# Substitutions in a minibinder against a Rubrobacter MIP18 family-like protein

The target is a MIP18 family-like domain-containing protein from Rubrobacter.

Target sequence: MPGAEEVRDALREVLDPEYPISLVDLGLIRGVEVDGGVARIKLTYTCMGCPAMDMIQDDIRERLLRMEGIEEVDIEVVWDSWSRRDITPLGRKKLREVGVV

Starting minibinder sequence: GPSPSVREAYEFLIEAMRELMERAKNMSEEEYFRQYHEIFIMAFNMFKGFSEEELEELMELARGDPRFLYMIRSILKYLRRKRRAREEEEEEEN

Backbone model:
Amino acid sequence: MPGAEEVRDALREVLDPEYPISLVDLGLIRGVEVDGGVARIKLTYTCMGCPAMDMIQDDIRERLLRMEGIEEVDIEVVWDSWSRRDITPLGRKKLREVGVV
Amino acid sequence: GPSPSVREAYEFLIEAMRELMERAKNMSEEEYFRQYHEIFIMAFNMFKGFSEEELEELMELARGDPRFLYMIRSILKYLRRKRRAREEEEEEEN
Repeated sequence: MPGAEEVRDALREVLDPEYPISLVDLGLIRGVEVDGGVARIKLTYTCMGCPAMDMIQDDIRERLLRMEGIEEVDIEVVWDSWSRRDITPLGRKKLREVGVV
Repeated sequence: GPSPSVREAYEFLIEAMRELMERAKNMSEEEYFRQYHEIFIMAFNMFKGFSEEELEELMELARGDPRFLYMIRSILKYLRRKRRAREEEEEEEN
């Protein structure tokens, strides 16, 4: 049975549709819990109402439902302010390497 | 060769990205992220009306630019997923 850390590690494989870095490195994952085969994700966005919101949720579900023991994914959108300061040092390094920043 | 509308969309995005890269030399990171996001949204709005054939033509044009290719691949993935979901919904209603 995967726990919260294994789910968070899987999310490091999910890239943002706009920026080629993980959702974790972009600072969008605000919480991870696992309860009886249900992965509960708290997610924020860089911008509200854009098509990337649907893309991100679809990609999270696709990735996590491949994990043995995960039967359901529950995504709660939280309204924590996101800013560029939430990007991890590794995420910023990757963005510079591909020429985004 | 690519249709005129595909070529126009590609050339517009290439020019927008080149202009952003030039301005980025004297731009705050916050402003850069905002303008990059605007280019992504613009690309999405241009591509959502393209046929599958037009999207394939766009992919061929973009092959030489890894940054632009990533953006186009992301949007294509989303559009194809959304179209498949619509087809499945129609099948269930029938």

Every structure here is a computed model, and every statement about binding is a prediction drawn from such models, not a measurement.

## E29D and F44Q

With E29D and F44Q, both in helix 2, the binder is predicted to bind more weakly than the starting design. E29 forms salt bridges with target R84 and R92, whereas the shorter aspartate pairs with R92 and R96. F44 rests on target P51 and M55, a nonpolar patch that glutamine fails to hold. The binder also shifts, and its Y32 loses target V100. Either substitution could be responsible, and neither is kept.

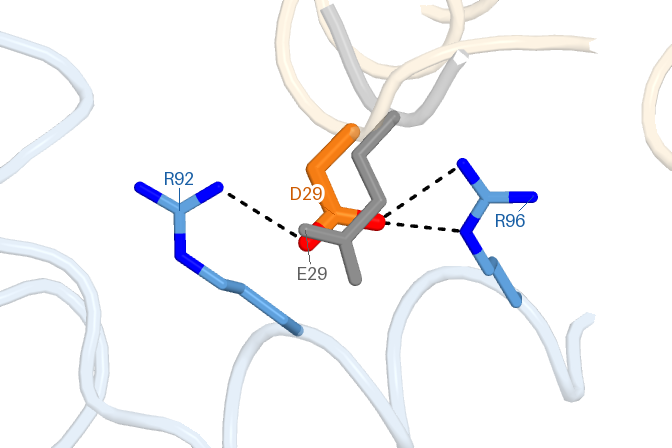
E29D near target R92 and R96, with the old binder laid onto the new pose; the old side chain is gray, the new one orange and the target residues blue. The close-ups each come from a single predicted structure, whose polar contacts are dashed; the description keeps to bonds found in a majority of the models.

## E29G and Y70R

The variant carrying E29G and Y70R underperforms the starting design by a wide margin in silico. Glycine removes the carboxylate that pairs with target R84 and R92. In helix 4, arginine replaces a ring that lies against the target's E18, Y19 and P20 loop. The variant cannot be placed reliably on the target, so its new contacts are unknown.

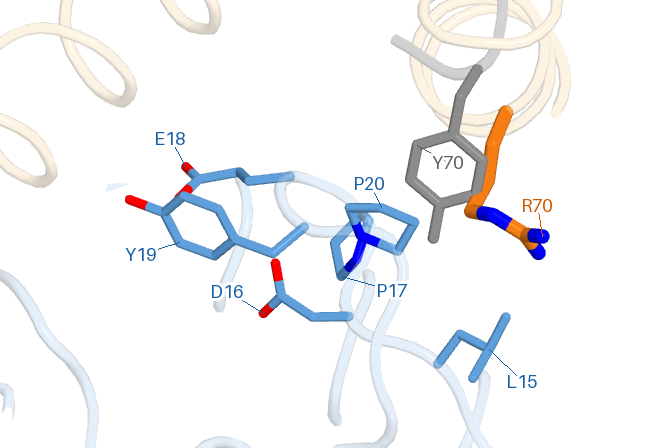
Y70R beside the target loop from L15 to P20.

## Y32F

Y32F leaves predicted binding about the same. This helix 2 tyrosine touches target V100 and V101 and hydrogen-bonds to the V100 backbone. Phenylalanine, lacking the hydroxyl, retains only the packing against V100. The hydrogen bond seems dispensable in the starting design, which remains the best design so far.

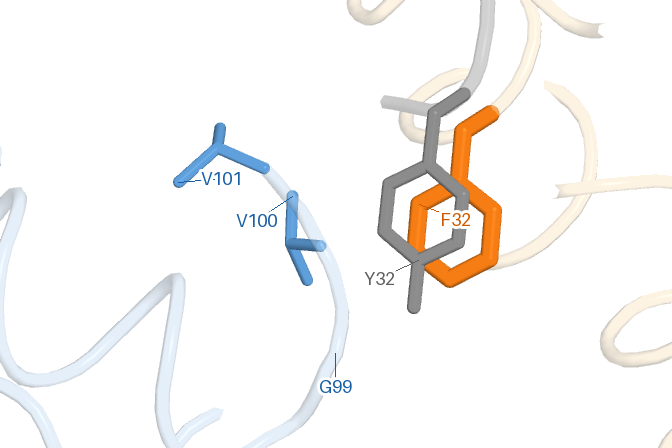
Y32F next to target G99, V100 and V101.

## F44Y

Adding a hydroxyl through F44Y makes no appreciable difference in silico. The ring still meets target P51 but leaves M55. Elsewhere, binder Y70 gains a hydrogen bond to the backbone of target Y19, while binder F33 loses target V101. Position 44 appears to tolerate either ring, and the substitution is not carried forward.

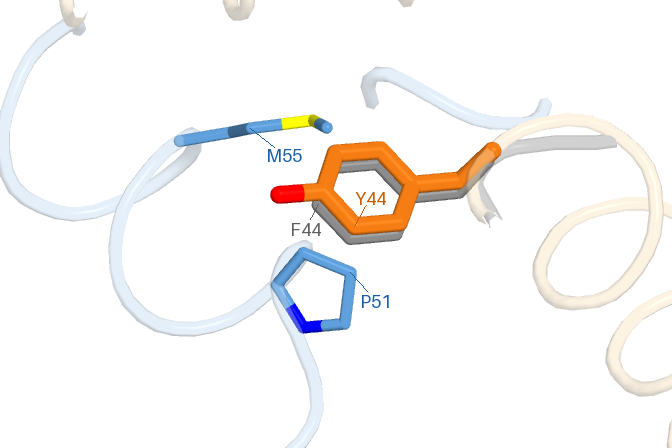
F44Y with target P51 and M55.

## Y32M and R67Q

Together, Y32M and R67Q give a variant predicted to bind about as well as the starting design. Methionine preserves the nonpolar contact with target V100, giving up the backbone hydrogen bond and V101. In a binder loop, R67 has no stable partner, and glutamine only grazes target V98. Despite a new salt bridge between binder K82 and target D58, the pair offers no net advantage and is dropped.

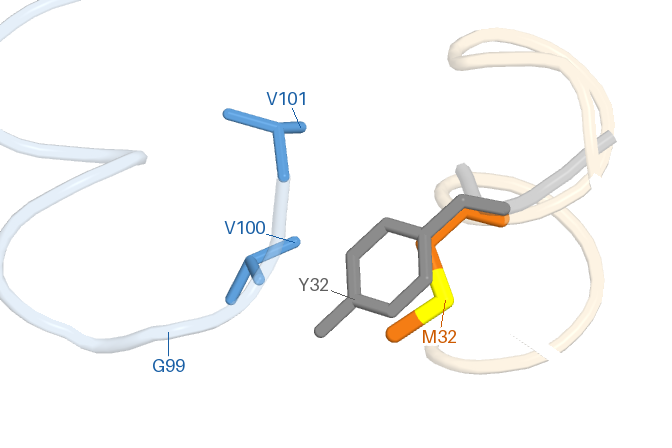
Y32M alongside target G99, V100 and V101.

## H37S and Y70K

The H37S and Y70K variant is predicted to bind far more weakly. H37, in helix 2, hydrogen-bonds to target E18 and touches C47 and C50, while binder Y70 bonds to the backbone of target D16 and covers E18 through P20. No dependable arrangement of the complex emerges. Disturbing two contacts with the same target loop may be too much, though their effects cannot be separated.

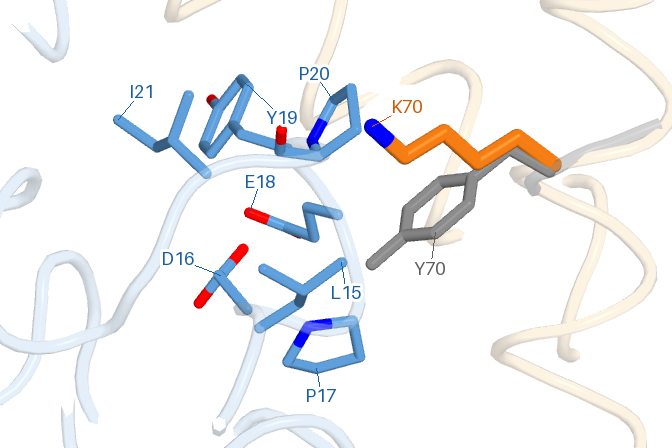
Y70K near target L15 through I21, with the variant laid onto the earlier design's pose.

## M21L and Y32W

M21L with Y32W performs on a par with the starting design in silico. M21, in helix 1, only brushes target G99, and leucine makes no lasting contact. The bulky tryptophan leaves target V100 and V101 for Y19. In this background, position 32 accepts several large hydrophobic side chains without apparent benefit, so the starting design stays.

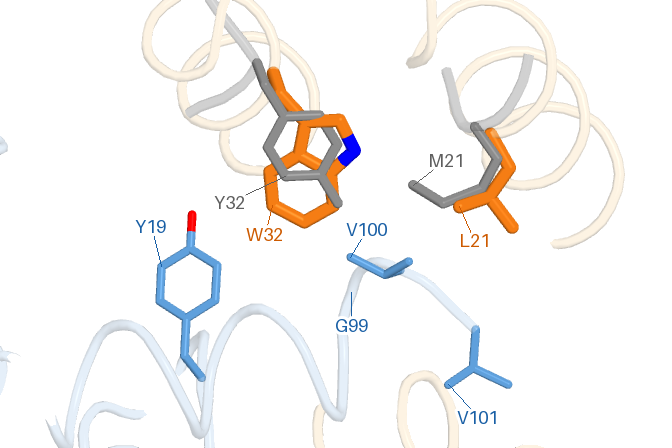
Y32W and M21L with target Y19, G99, V100 and V101.

## H37S and Y78F

Combining H37S with Y78F makes the binder underperform severely in silico. Serine still hydrogen-bonds to target E18 and touches C47, but lacks the histidine's packing against E18 and C50. In helix 4, phenylalanine meets target D54 and M55 just as Y78 does. These modest differences do not readily explain so large a loss.

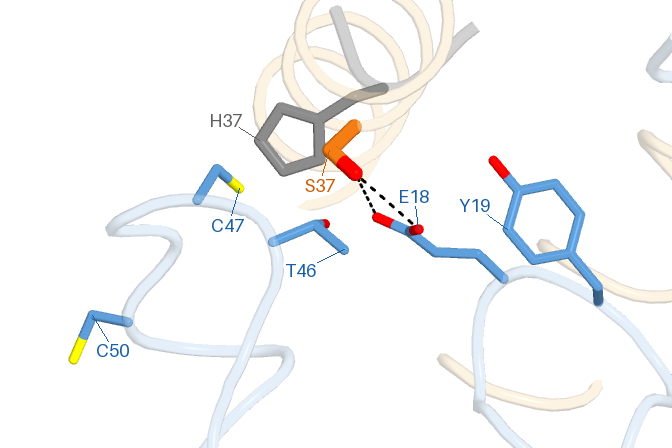
H37S among target E18, Y19, T46, C47 and C50.

## Y70V

With Y70V alone, the binder is predicted to bind more tightly. Tyrosine lies across target E18, Y19 and P20 and hydrogen-bonds to the D16 backbone; valine gives up that bond and sits against L15 and P20. Binder Y36 and P66 gain target V100 and V98, respectively, although binder F33 and F40 lose some packing. A compact nonpolar side chain may let the binder settle more favorably against this loop, which would outweigh the lost hydrogen bond. This variant becomes the best design so far.

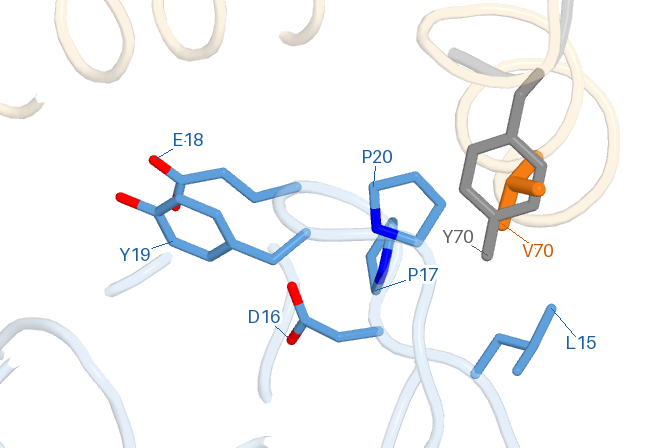
Y70V at the target loop spanning L15 to P20.

## Y36N and K77R

Added to the Y70V design, Y36N and K77R weaken predicted binding. In helix 2, asparagine keeps the hydrogen bond to the backbone of target E18 and the contact with Y19, but loses the ring's packing against E18 and V100. In helix 4, K77 pairs with target D59 and E62, and arginine with D59 alone. The lost aromatic surface is a plausible cause, though it is not tested separately.

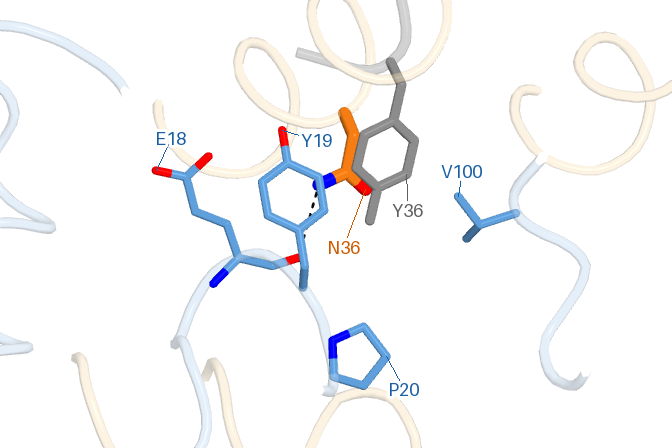
Y36N with target E18, Y19, P20 and V100.

## E30Y and F40Y

The variant with E30Y and F40Y, both in helix 2, falls far short of the best design so far in silico. E30 makes only glancing contact with target R84, whereas binder F40 presses against target P17 and E18. An added hydroxyl at position 40 might be hard to accommodate there, but the modeled complex is too uncertain to implicate either tyrosine.

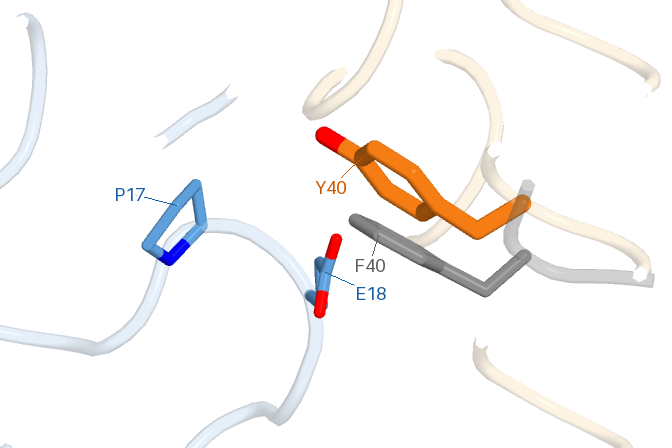
F40Y beside target P17 and E18.

## I41T and V70H

Predicted binding is essentially unchanged by I41T and V70H. In helix 2, I41 rests on target P51, while the smaller threonine only skims C50 and P51. Histidine keeps the valine's contacts with target L15 and P20, adds Y19, and hydrogen-bonds to the D16 and Y19 backbones. Binder P66, however, loses target V98. Gains and losses may cancel, and the Y70V design stays.

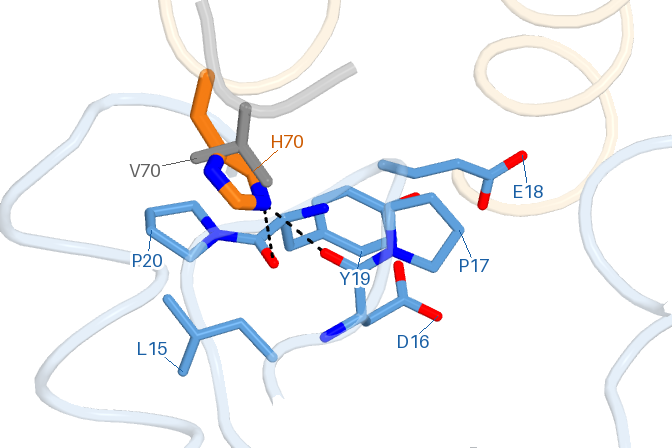
V70H against target residues L15 through P20.

## Y78F

On its own, Y78F is predicted to make the Y70V design bind much more weakly. The tyrosine lies against target D54 and M55, and without its hydroxyl the binder has no reliably modeled position. This suggests that the hydroxyl matters, although the contacts show no hydrogen bond to the target that would explain why.

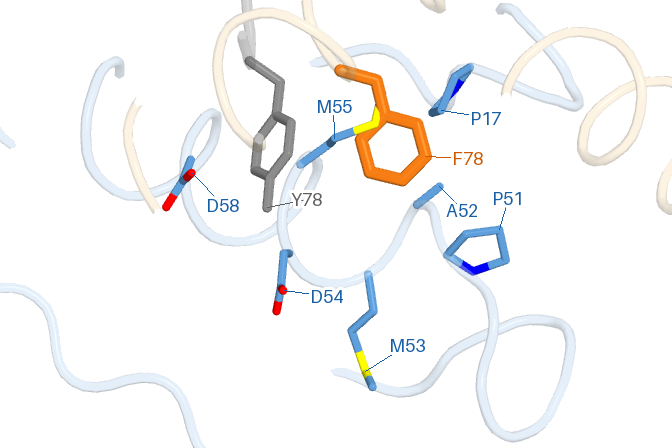
Y78F near target P51, D54, M55 and D58, with the variant laid onto the earlier design's pose.

## Y32F in the Y70V background

Y32F, now made alongside V70, underperforms greatly in silico. Y32 still touches target V100 and V101 and bonds to the V100 backbone, but the phenylalanine variant yields no trustworthy complex. The same substitution is neutral in the starting design. Perhaps the binder relies more on this hydrogen bond once the one from Y70 is gone. Tolerance in one background need not transfer to another.

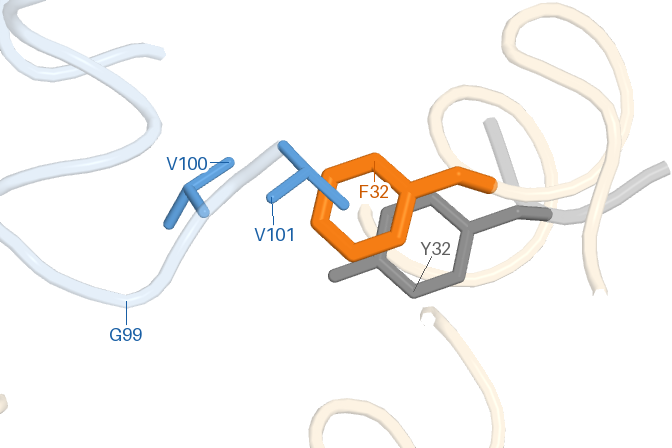
Y32F by the target's G99, V100 and V101.

## E29R and F33L

E29R paired with F33L is predicted to bind far more weakly than the best design so far. E29 forms salt bridges with target R84 and R92, so reversing its charge would be expected to cause repulsion. Binder F33 touches target Y19, R84 and V101, a spread that leucine may be too small to cover. Both explanations are inferences, since the variant's placement is unresolved.

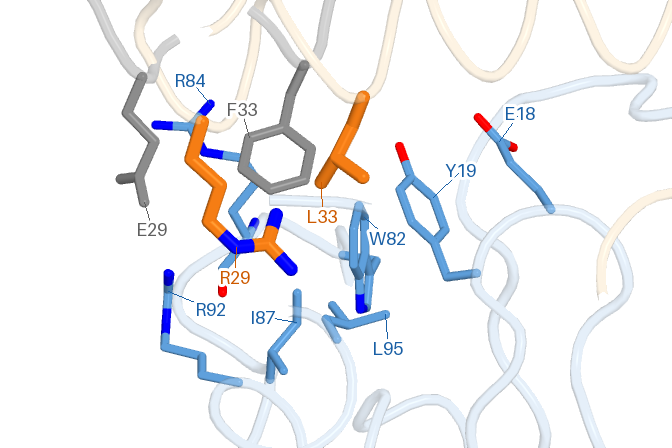
F33L and E29R near target Y19, R84 and R92, with the variant laid onto the earlier design's pose.

## E30D and K77R

The variant with E30D and K77R outperforms the Y70V design in silico. Where E30 hardly reaches target R84, the shorter aspartate forms a salt bridge, perhaps because its charge is better positioned. Arginine at binder position 77 keeps the bridge to target D59 but not E62, and binder H37 loses target C47.

The new bridge is an appealing explanation, but neither substitution is tested alone, so the credit belongs to the pair. Both join Y70V in the best design so far.

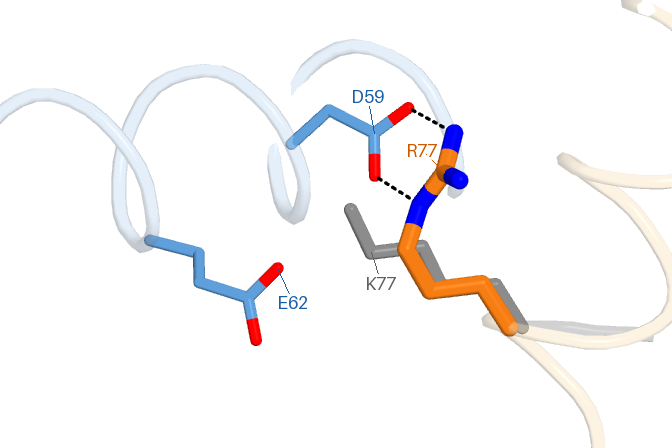
K77R with target D59 and E62.

## P66W and R77H

Introducing P66W and R77H sharply weakens predicted binding. The loop residue P66 touches target V98; tryptophan keeps that contact, bonds to its backbone and reaches V100. Histidine trades the salt bridge with target D59 for a hydrogen bond to E62. Losing a positive charge beside this acidic helix, or losing proline's restraint on the binder loop, could outweigh the added contacts.

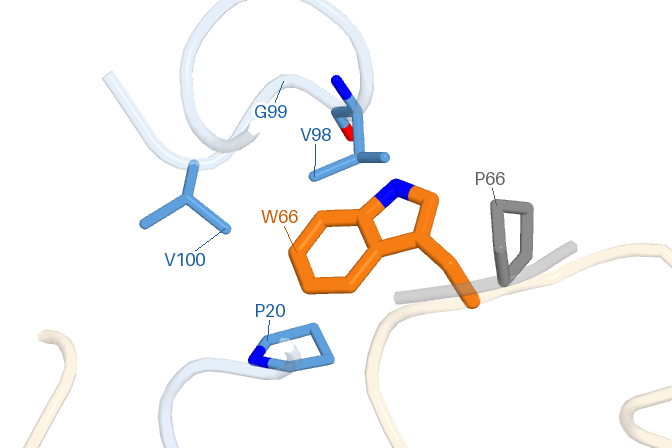
P66W near target P20, V98, G99 and V100.

## V70H and Y78F

The combination of V70H and Y78F underperforms the best design so far in silico. Histidine again adds hydrogen bonds to the backbones of target D16 and Y19, and phenylalanine touches target D54 as well as the tyrosine's partner, M55. Meanwhile, binder P66, R67 and M71 lose target V98, G99 and P17, respectively. The local gains may come at the expense of the neighboring fit.

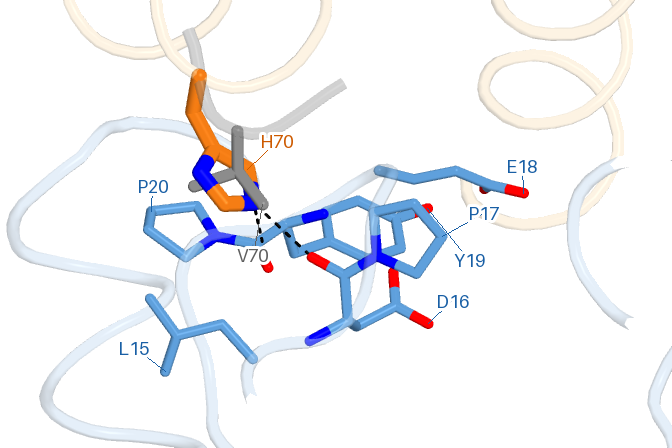
V70H with the target loop, including D16, Y19 and P20.

## V70H

V70H by itself is predicted to make the binder bind more weakly. Histidine retains target L15 and P20 and adds the same backbone hydrogen bonds, yet binder P66, M71 and I75 lose target V98, P17 and M55, respectively. The P66 contact disappears in every histidine variant at position 70, suggesting that the larger side chain changes how this region sits. The cost seems to depend on context, since V70H with I41T is neutral in the earlier background. Valine stays.

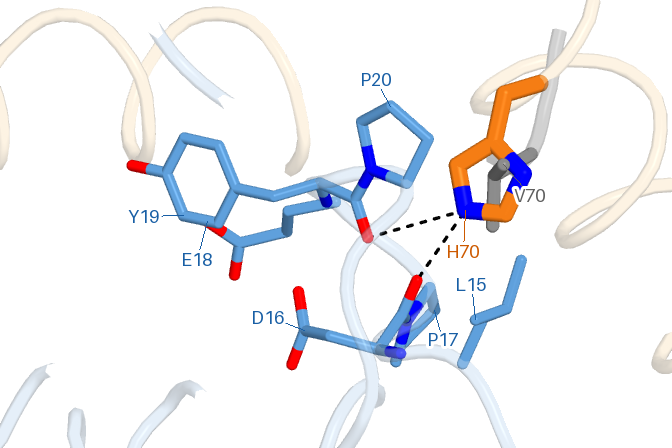
V70H beside target L15, D16, P17, E18, Y19 and P20.

## The final design and what this target wants

The best design overall carries E30D, Y70V and K77R. It is predicted to bind far more tightly than the starting design, and its interface is modeled with confidence.

Final sequence: GPSPSVREAYEFLIEAMRELMERAKNMSEDEYFRQYHEIFIMAFNMFKGFSEEELEELMELARGDPRFLVMIRSILRYLRRKRRAREEEEEEEN

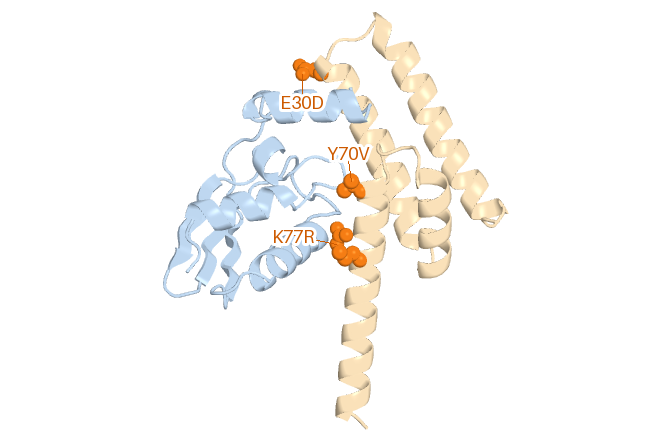
The whole final complex, with the target pale blue, the binder pale orange and the side chains that differ from the start as orange spheres.

The predictions favor a binder that covers the target's L15 to P20 loop with rings from helix 2 (F33, Y36, H37 and F40) and a compact nonpolar residue from helix 4 (V70). Those rings are changed only in paired substitutions, so their individual importance is inferred. The target's P51 and M55 patch suits hydrophobic partners, supplied by binder I41, F44, I75 and Y78, while binder Y32, P66 and R67 hold the target's V98 to V100 stretch.

Complementary charges are favored around this core: acidic side chains at binder positions 29 and 30 face target R92 and R84, and arginines at binder positions 77 and 81 face the target helix bearing D59 and E62.

With V70 in place, the predictions favor keeping tyrosine over phenylalanine at binder positions 32 and 78, and avoiding large or positively charged residues at 70. With less certainty, they argue against shrinking the rings at 33, 36 and 37 or removing the charges at 29 and 77. Extra hydrogen bonds bring no predicted gain in these variants when neighboring packing is lost along the way.